# Design review: a minibinder for an HTH hxlR-type protein

The target was a bacterial HTH hxlR-type domain-containing protein.

Target sequence: MTKQVKNYSSCPVEATIDLIKGKWKIVIMFKLKDEPKRFNQLTRLLPNITQRMLTSQLRELEESNLIHREVYPEVPVKVVYSLTPLAVSMMPLMLSIKEWGKEYLTLQNNKCHQVMEALRQV

Starting binder: MMDLVERQARYSAKTYLFYRREFGDRVARRQARRHIRRALRFFDERQARRFLRLFFAHLEELER

In silico complex, binder last:
Amino acid sequence: MTKQVKNYSSCPVEATIDLIKGKWKIVIMFKLKDEPKRFNQLTRLLPNITQRMLTSQLRELEESNLIHREVYPEVPVKVVYSLTPLAVSMMPLMLSIKEWGKEYLTLQNNKCHQVMEALRQV
Amino acid sequence: MMDLVERQARYSAKTYLFYRREFGDRVARRQARRHIRRALRFFDERQARRFLRLFFAHLEELER
Repeated sequence: MTKQVKNYSSCPVEATIDLIKGKWKIVIMFKLKDEPKRFNQLTRLLPNITQRMLTSQLRELEESNLIHREVYPEVPVKVVYSLTPLAVSMMPLMLSIKEWGKEYLTLQNNKCHQVMEALRQV
Repeated sequence: MMDLVERQARYSAKTYLFYRREFGDRVARRQARRHIRRALRFFDERQARRFLRLFFAHLEELER
């Protein structure tokens, strides 16, 4: 018998945000977008996250069915993370977030440059 | 923009190459079969045939 939690959110936007909210979840998914990664590869790609936080975020992503975790009982143990088909289906949204962010960062950089240029013209 | 079937096929091909690089050919073949099986649970018969065709095409392209 399959246990399923019914969708309690009446808002599709809220449901989507609940899957990826927080500082790290979408960023981790971006590191997995081109291929799977082992845990140590993720730590190197995300030097500002603690290993405890990375472990916690990966568990939440797995519980949301956004990543798949595969364990290889070698010595030392190797764990591989990959995107699920659900997460792959979110890729257009993830790419749109990236593209909008690039434009936003450009606007912020231009304002700073204009102020510095004005101060230079004495 | 790629549709879902093509996007999944490309990711599955890159997954196979990741396992081959990191764990060798034997492990890669085993994991590719499992990964493909999981992906096909989302597709109907027509989509599954297209997925497999695209998977092998992407694999061949990426191995060049």

All structures and binding outcomes described here were computed, and none was measured.

## The target strands at Tyr72 and His68

Round 1 made the replacements Lys14→Gln/Glu22→Lys/Phe23→His in the binder's first helix. Lys14 had grazed target Asp34, Glu22 had formed a salt bridge with target Arg38, and Phe23 had rested on target Tyr72, Lys78 and Val80. Predicted binding worsened greatly, and the binder could not be placed reliably. Reversing a paired charge and making a packing ring more polar were both plausible causes, though neither was isolated.

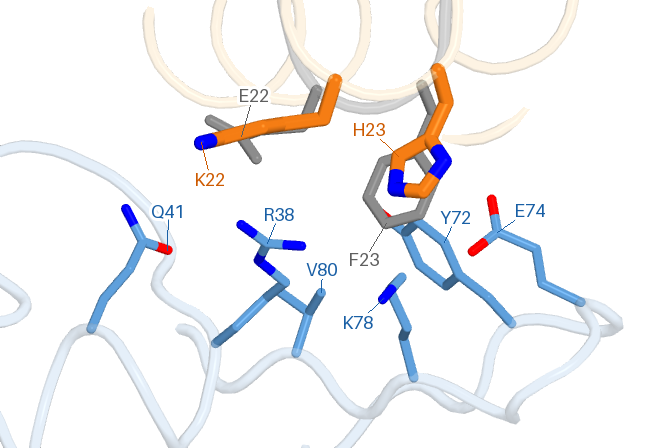
Phe23→His and Glu22→Lys near target Arg38, Tyr72, Lys78 and Val80, with old side chains gray, new ones orange and target residues blue. These views use one predicted model apiece and draw its polar contacts as dashes; only those that persist from model to model count as bonds in the text.

Round 2 tried Arg38→Glu in the binder's second helix, where the arginine had leaned on target His68. According to the model, this likely enhanced binding, and the design became the incumbent. Glu38 hydrogen-bonded to His68 and touched target Pro85. Binder Gln8 gained a hydrogen bond to the Pro85 backbone, and binder Arg34 and His35 added packing, although Tyr19 lost its bond to target Tyr72. A shorter, acidic side chain may have let this arginine-rich helix settle more closely.

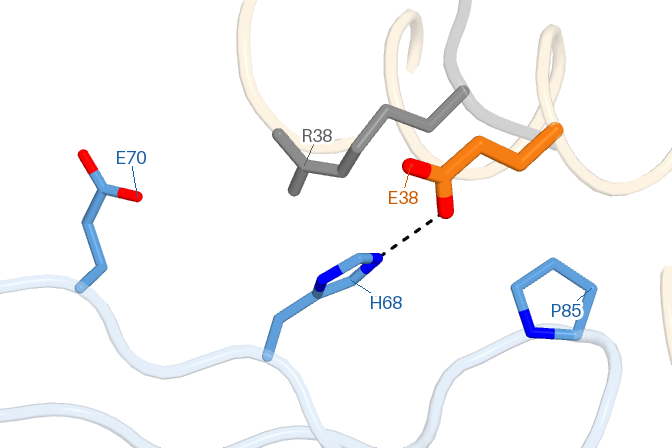
Arg38→Glu on the binder, beside target His68, Glu70 and Pro85.

Round 3 tested Tyr19→Asn, at a first-helix position that had packed against target Tyr72 and Val80. The resulting binder was predicted to stick less well than the incumbent. Asn19 scarcely reached Tyr72, and binder Gln31 lost its hydrogen bond to that residue. A small amide probably could not cover the nonpolar surface that the ring had buried.

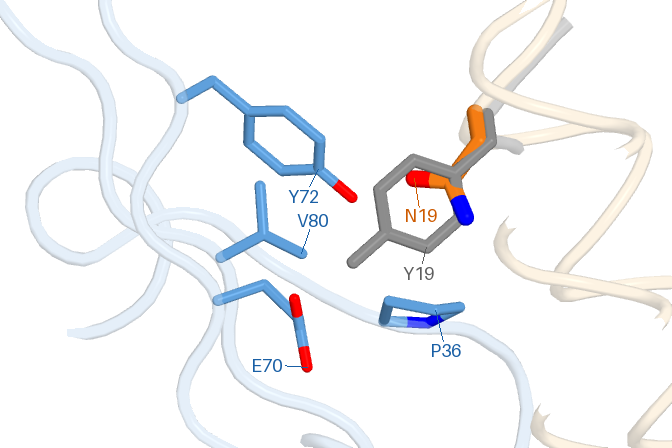
Tyr19→Asn, with target Pro36, Tyr72 and Val80.

## The target loop around Pro36

Round 4 combined Lys14→Met/Phe18→Met/Glu38→Val. Lys14 had brushed target Asp34 and Pro36, while Phe18, on the first helix, had spanned target Pro36, Lys37 and Val80. Glu38 had engaged His68 and Pro85. The computed outcome was a large loss of binding. Met14 still only skimmed Asp34, Met18 kept just Pro36, and Val38 kept just Pro85. Thinner packing at both 18 and 38 may have contributed.

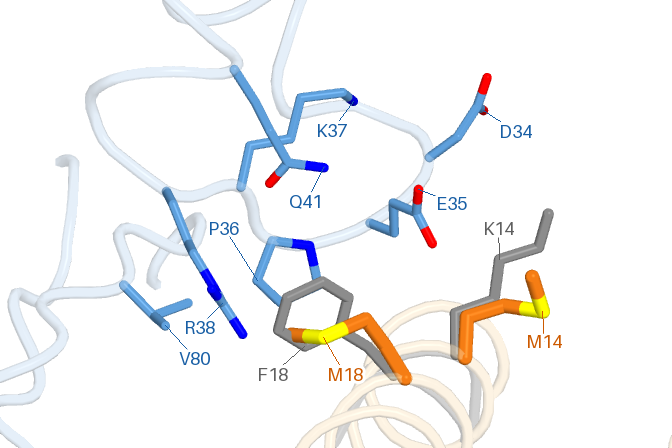
Phe18→Met and Lys14→Met, near target Asp34, Pro36, Lys37 and Val80.

Round 5 introduced Phe18→Leu/Glu22→Lys/Phe42→Met. In the incumbent, Phe18 bridged the Pro36 loop and Val80, Glu22 lay at the fringe of target Arg38, and Phe42 on the second helix touched target Pro85. With these replacements, the binder was expected to attach far less firmly, and no dependable docked arrangement emerged. Two rings had been removed and a positive charge placed near an arginine, so the cause could not be narrowed down.

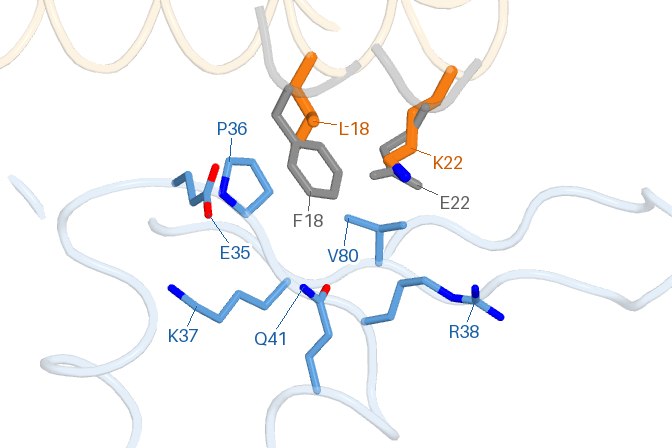
Phe18→Leu and Glu22→Lys, near target Pro36, Lys37, Arg38 and Val80.

Round 6 applied Arg7→Phe/Phe18→Tyr/Glu38→His. Arg7, early in the first helix, had lain against target Met91 and Pro92, while Phe18 and Glu38 had the contacts described in round 4. The modelled complex was likely much looser than with the incumbent. Phe7 touched Val88 and Met91, Tyr18 retained Pro36 and Val80, and His38 made no hydrogen bond to His68. Binder Arg34 also ceded its salt bridge with target Glu70 to binder Arg30. These modest shifts did not readily explain so large a drop.

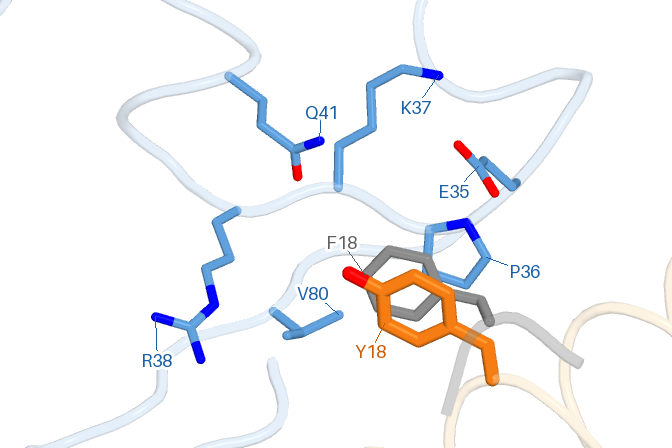
Phe18→Tyr, with target Pro36, Lys37, Gln41 and Val80.

## Polar contacts at target Leu32, Asp34 and Glu70

Round 7 made the replacement Tyr11→Phe in the first helix. Tyr11 had hydrogen-bonded to the backbones of target Leu32 and Leu83 while packing against Lys33, Glu35, Leu83 and Val88. Predicted binding worsened. Phe11 preserved most of the packing but neither hydrogen bond. Because the two residues differ only by a hydroxyl, that group probably mattered, satisfying backbone atoms that a bare ring would cover without pairing.

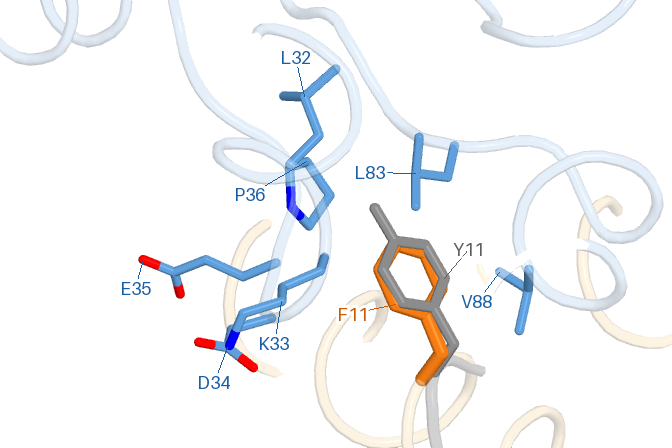
Tyr11→Phe, among target Leu32, Lys33, Leu83 and Val88.

Round 8 tried Lys14→Arg, where the lysine had made only glancing contact with target Asp34 and Pro36. By the model's account, this likely had no effect on binding, and the incumbent stayed. Arg14 packed against Asp34, but a contact at the rim, presumably exposed to water, seemed to be worth little.

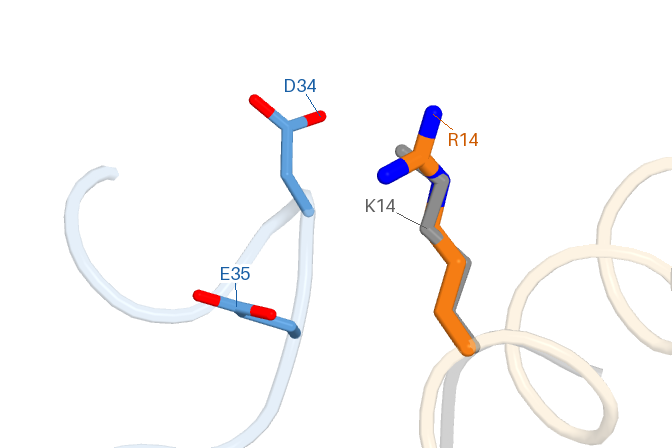
Lys14→Arg, beside target Asp34 and Glu35.

Round 9 tested Arg34→Lys on the binder's second helix. The arginine had touched target His68 and formed a salt bridge with target Glu70. This binder was predicted to stick about as well as the incumbent and was not adopted. Lys34 gave up His68 but kept the salt bridge, suggesting that either long, basic side chain could serve here.

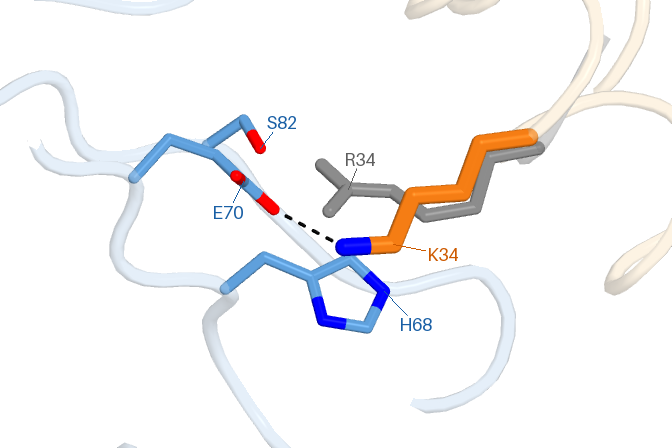
Arg34→Lys, near target His68, Glu70 and Ser82.

## Packing at target Pro36 and the rim of the site

Round 10 brought together Thr15→Ile/Val27→Ala/Ala48→Ser, one replacement in each binder helix. Thr15 had rested on target Pro36 and Val27 on target Tyr72, while Ala48 had no consistent partner. The computed outcome was a gain in binding, and all three were carried forward in the new incumbent.

Ile15 and Ala27 kept the same partners, and Ser48 remained out of contact. Binder His35 reached target Thr84, and Arg34 exchanged its Glu70 salt bridge for a hydrogen bond to His68, which Glu38 no longer bonded. Isoleucine may have suited the nonpolar proline ring better than threonine did, but no variant separated the three replacements.

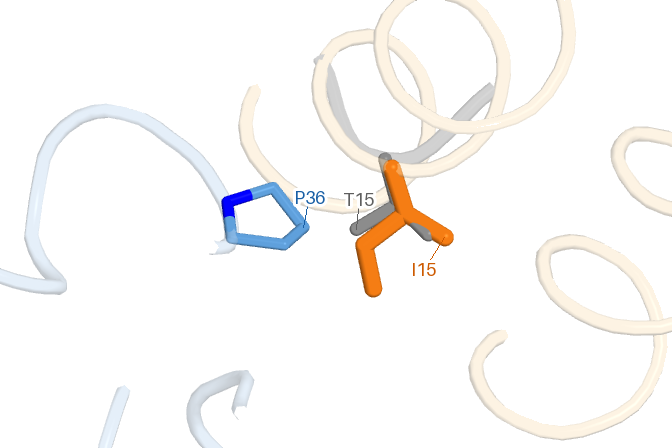
Thr15→Ile, against target Pro36.

Round 11 repeated Lys14→Arg on this incumbent, in which the lysine hovered near target Asp34, Glu35 and Pro36. The binder was expected to attach with about equal firmness, so Lys14 remained. Arg14 hydrogen-bonded to the Asp34 backbone and packed against Asp34 and Glu35. The added contacts again brought no evident benefit, perhaps because they only replaced interactions with water.

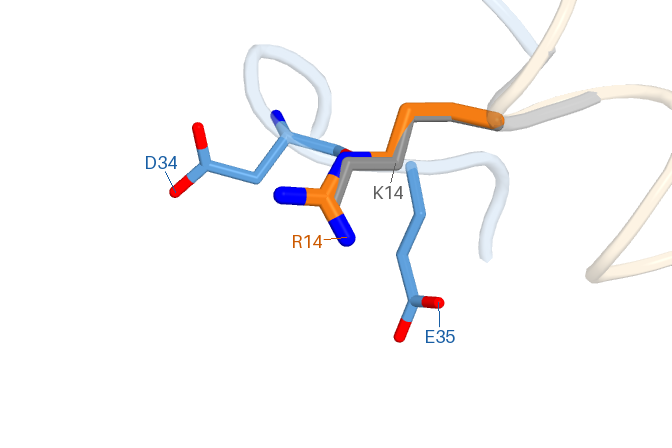
Lys14→Arg, alongside target Asp34 and Glu35.

Round 12 made the replacement Leu4→Val near the binder's amino terminus, where the leucine had touched target Ser89. The modelled complex was likely no different in tightness, and the incumbent was retained. Val4 had no lasting contact with the target, which suggested that this peripheral packing contributed little.

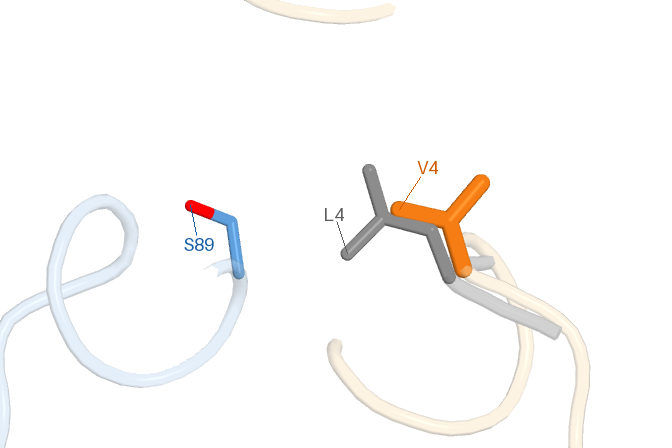
Leu4→Val, near target Ser89.

## The surface around target Val80

Round 13 combined Phe18→Ile/Tyr19→Phe/Glu38→Lys. Phe18 had covered target Pro36, Lys37 and Val80, Tyr19 had met Tyr72 and Val80, and Glu38 had touched Pro85. Predicted binding worsened sharply, and the model found no convincing placement for the binder. Losing the ring at 18 and restoring a positive charge at 38 were both consistent with earlier setbacks or gains at those positions, but their effects could not be separated from that of Phe19.

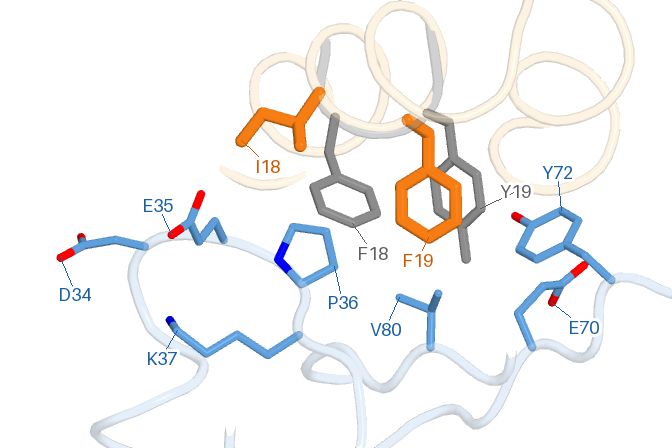
Phe18→Ile and Tyr19→Phe, near target Pro36, Lys37, Tyr72 and Val80.

Round 14 tried Phe18→Arg/Glu22→Gly/Gln31→Thr. Phe18 had occupied the same patch, Glu22 had paired with target Arg38, and Gln31 on the second helix had contacted target Glu70. The model indicated that this set likely diminished binding by a wide margin. Arg18 reached only Pro36, Gly22 made no salt bridge, and binder Ile15 lost Pro36. New hydrogen bonds, including one from Thr31 to target Tyr72, apparently could not offset the lost packing and charge pairing.

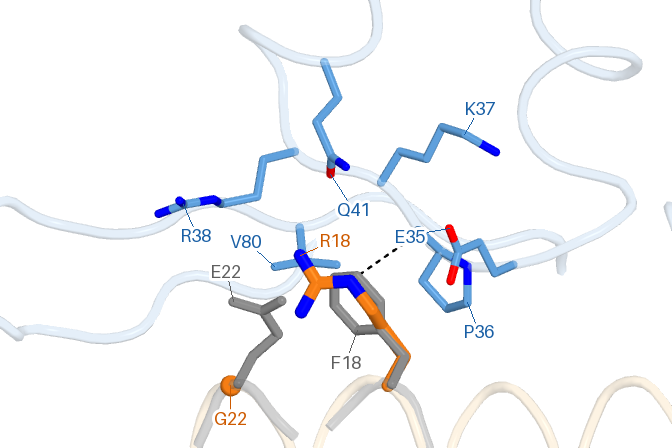
Phe18→Arg and Glu22→Gly, near target Pro36, Lys37, Arg38 and Val80.

Round 15 tested Phe18→Tyr alone, at the ring that had lain across target Pro36, Lys37 and Val80. This binder was predicted to stick about as well as the incumbent, which kept its place. Tyr18 held Pro36 and Val80, traded Lys37 for Glu35, and hydrogen-bonded to target Gln41. Keeping an aromatic ring seemed sufficient. This pointed toward the other replacements as the trouble in round 6, although the background had since changed.

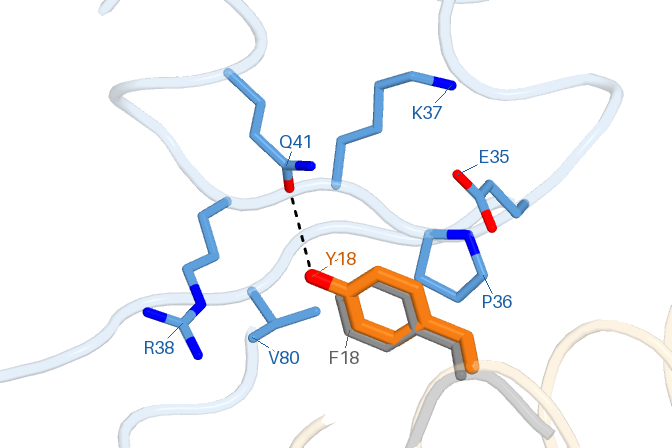
Phe18→Tyr, among target Glu35, Pro36, Gln41 and Val80.

Round 16 introduced Phe18→Met/Tyr19→Phe/Ala39→Phe. The two rings had shared target Val80, with Phe18 extending to Pro36 and Lys37 and Tyr19 to Tyr72. Ala39, on the second helix, had sat against target Pro85. The computed outcome was a severe loss of binding, with no trustworthy model of the complex. A bulky ring at 39 may have crowded Pro85, and methionine may again have covered too little at 18.

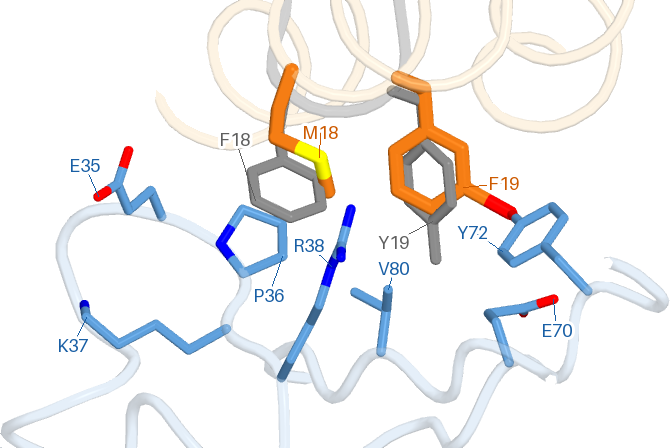
Tyr19→Phe and Phe18→Met, near target Pro36, Lys37, Tyr72 and Val80.

## The interface as a whole

The best design was the incumbent from round 10, carrying Thr15→Ile/Val27→Ala/Arg38→Glu/Ala48→Ser. It was predicted to bind far better than the starting binder, and its interface was modelled with confidence.

Final binder: MMDLVERQARYSAKIYLFYRREFGDRAARRQARRHIREALRFFDERQSRRFLRLFFAHLEELER

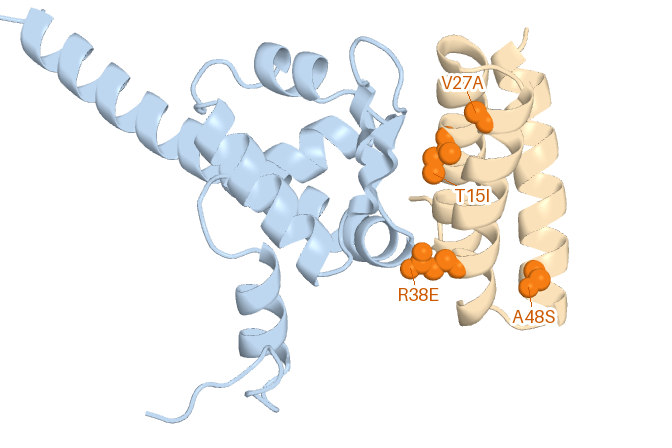
The final complex, with the target pale blue, the binder pale orange and side chains that differ from the start shown as orange spheres.

The predictions favored a first helix that laid aromatic rings along the target. Position 11 called for tyrosine, whose hydroxyl could reach the target Leu32 and Leu83 backbones. Position 18 accepted phenylalanine or tyrosine over target Pro36 and Val80. Every design without a ring there fared far worse, though always with other replacements present. At 19, tyrosine was preferred to a small polar residue against target Tyr72 and Val80. Ile15 on target Pro36 and Ala27 on Tyr72 were favored only as part of a group.

On the second helix, the predictions preferred glutamate to arginine at 38, near target His68 and Pro85, and accepted arginine or lysine at 34. Binder Gln8 and Arg21, which engaged target Pro85 and Glu35, were never varied. Rim positions 4 and 14 tolerated conservative replacements without benefit.

The clearest things to avoid were removing the Tyr11 hydroxyl, trading Tyr19 for a small polar residue and putting arginine at 38. On the weaker evidence of combined replacements, the predictions also favored keeping an aromatic ring at 18, an acid at 22 opposite target Arg38, phenylalanine at 23 and a small side chain at 39.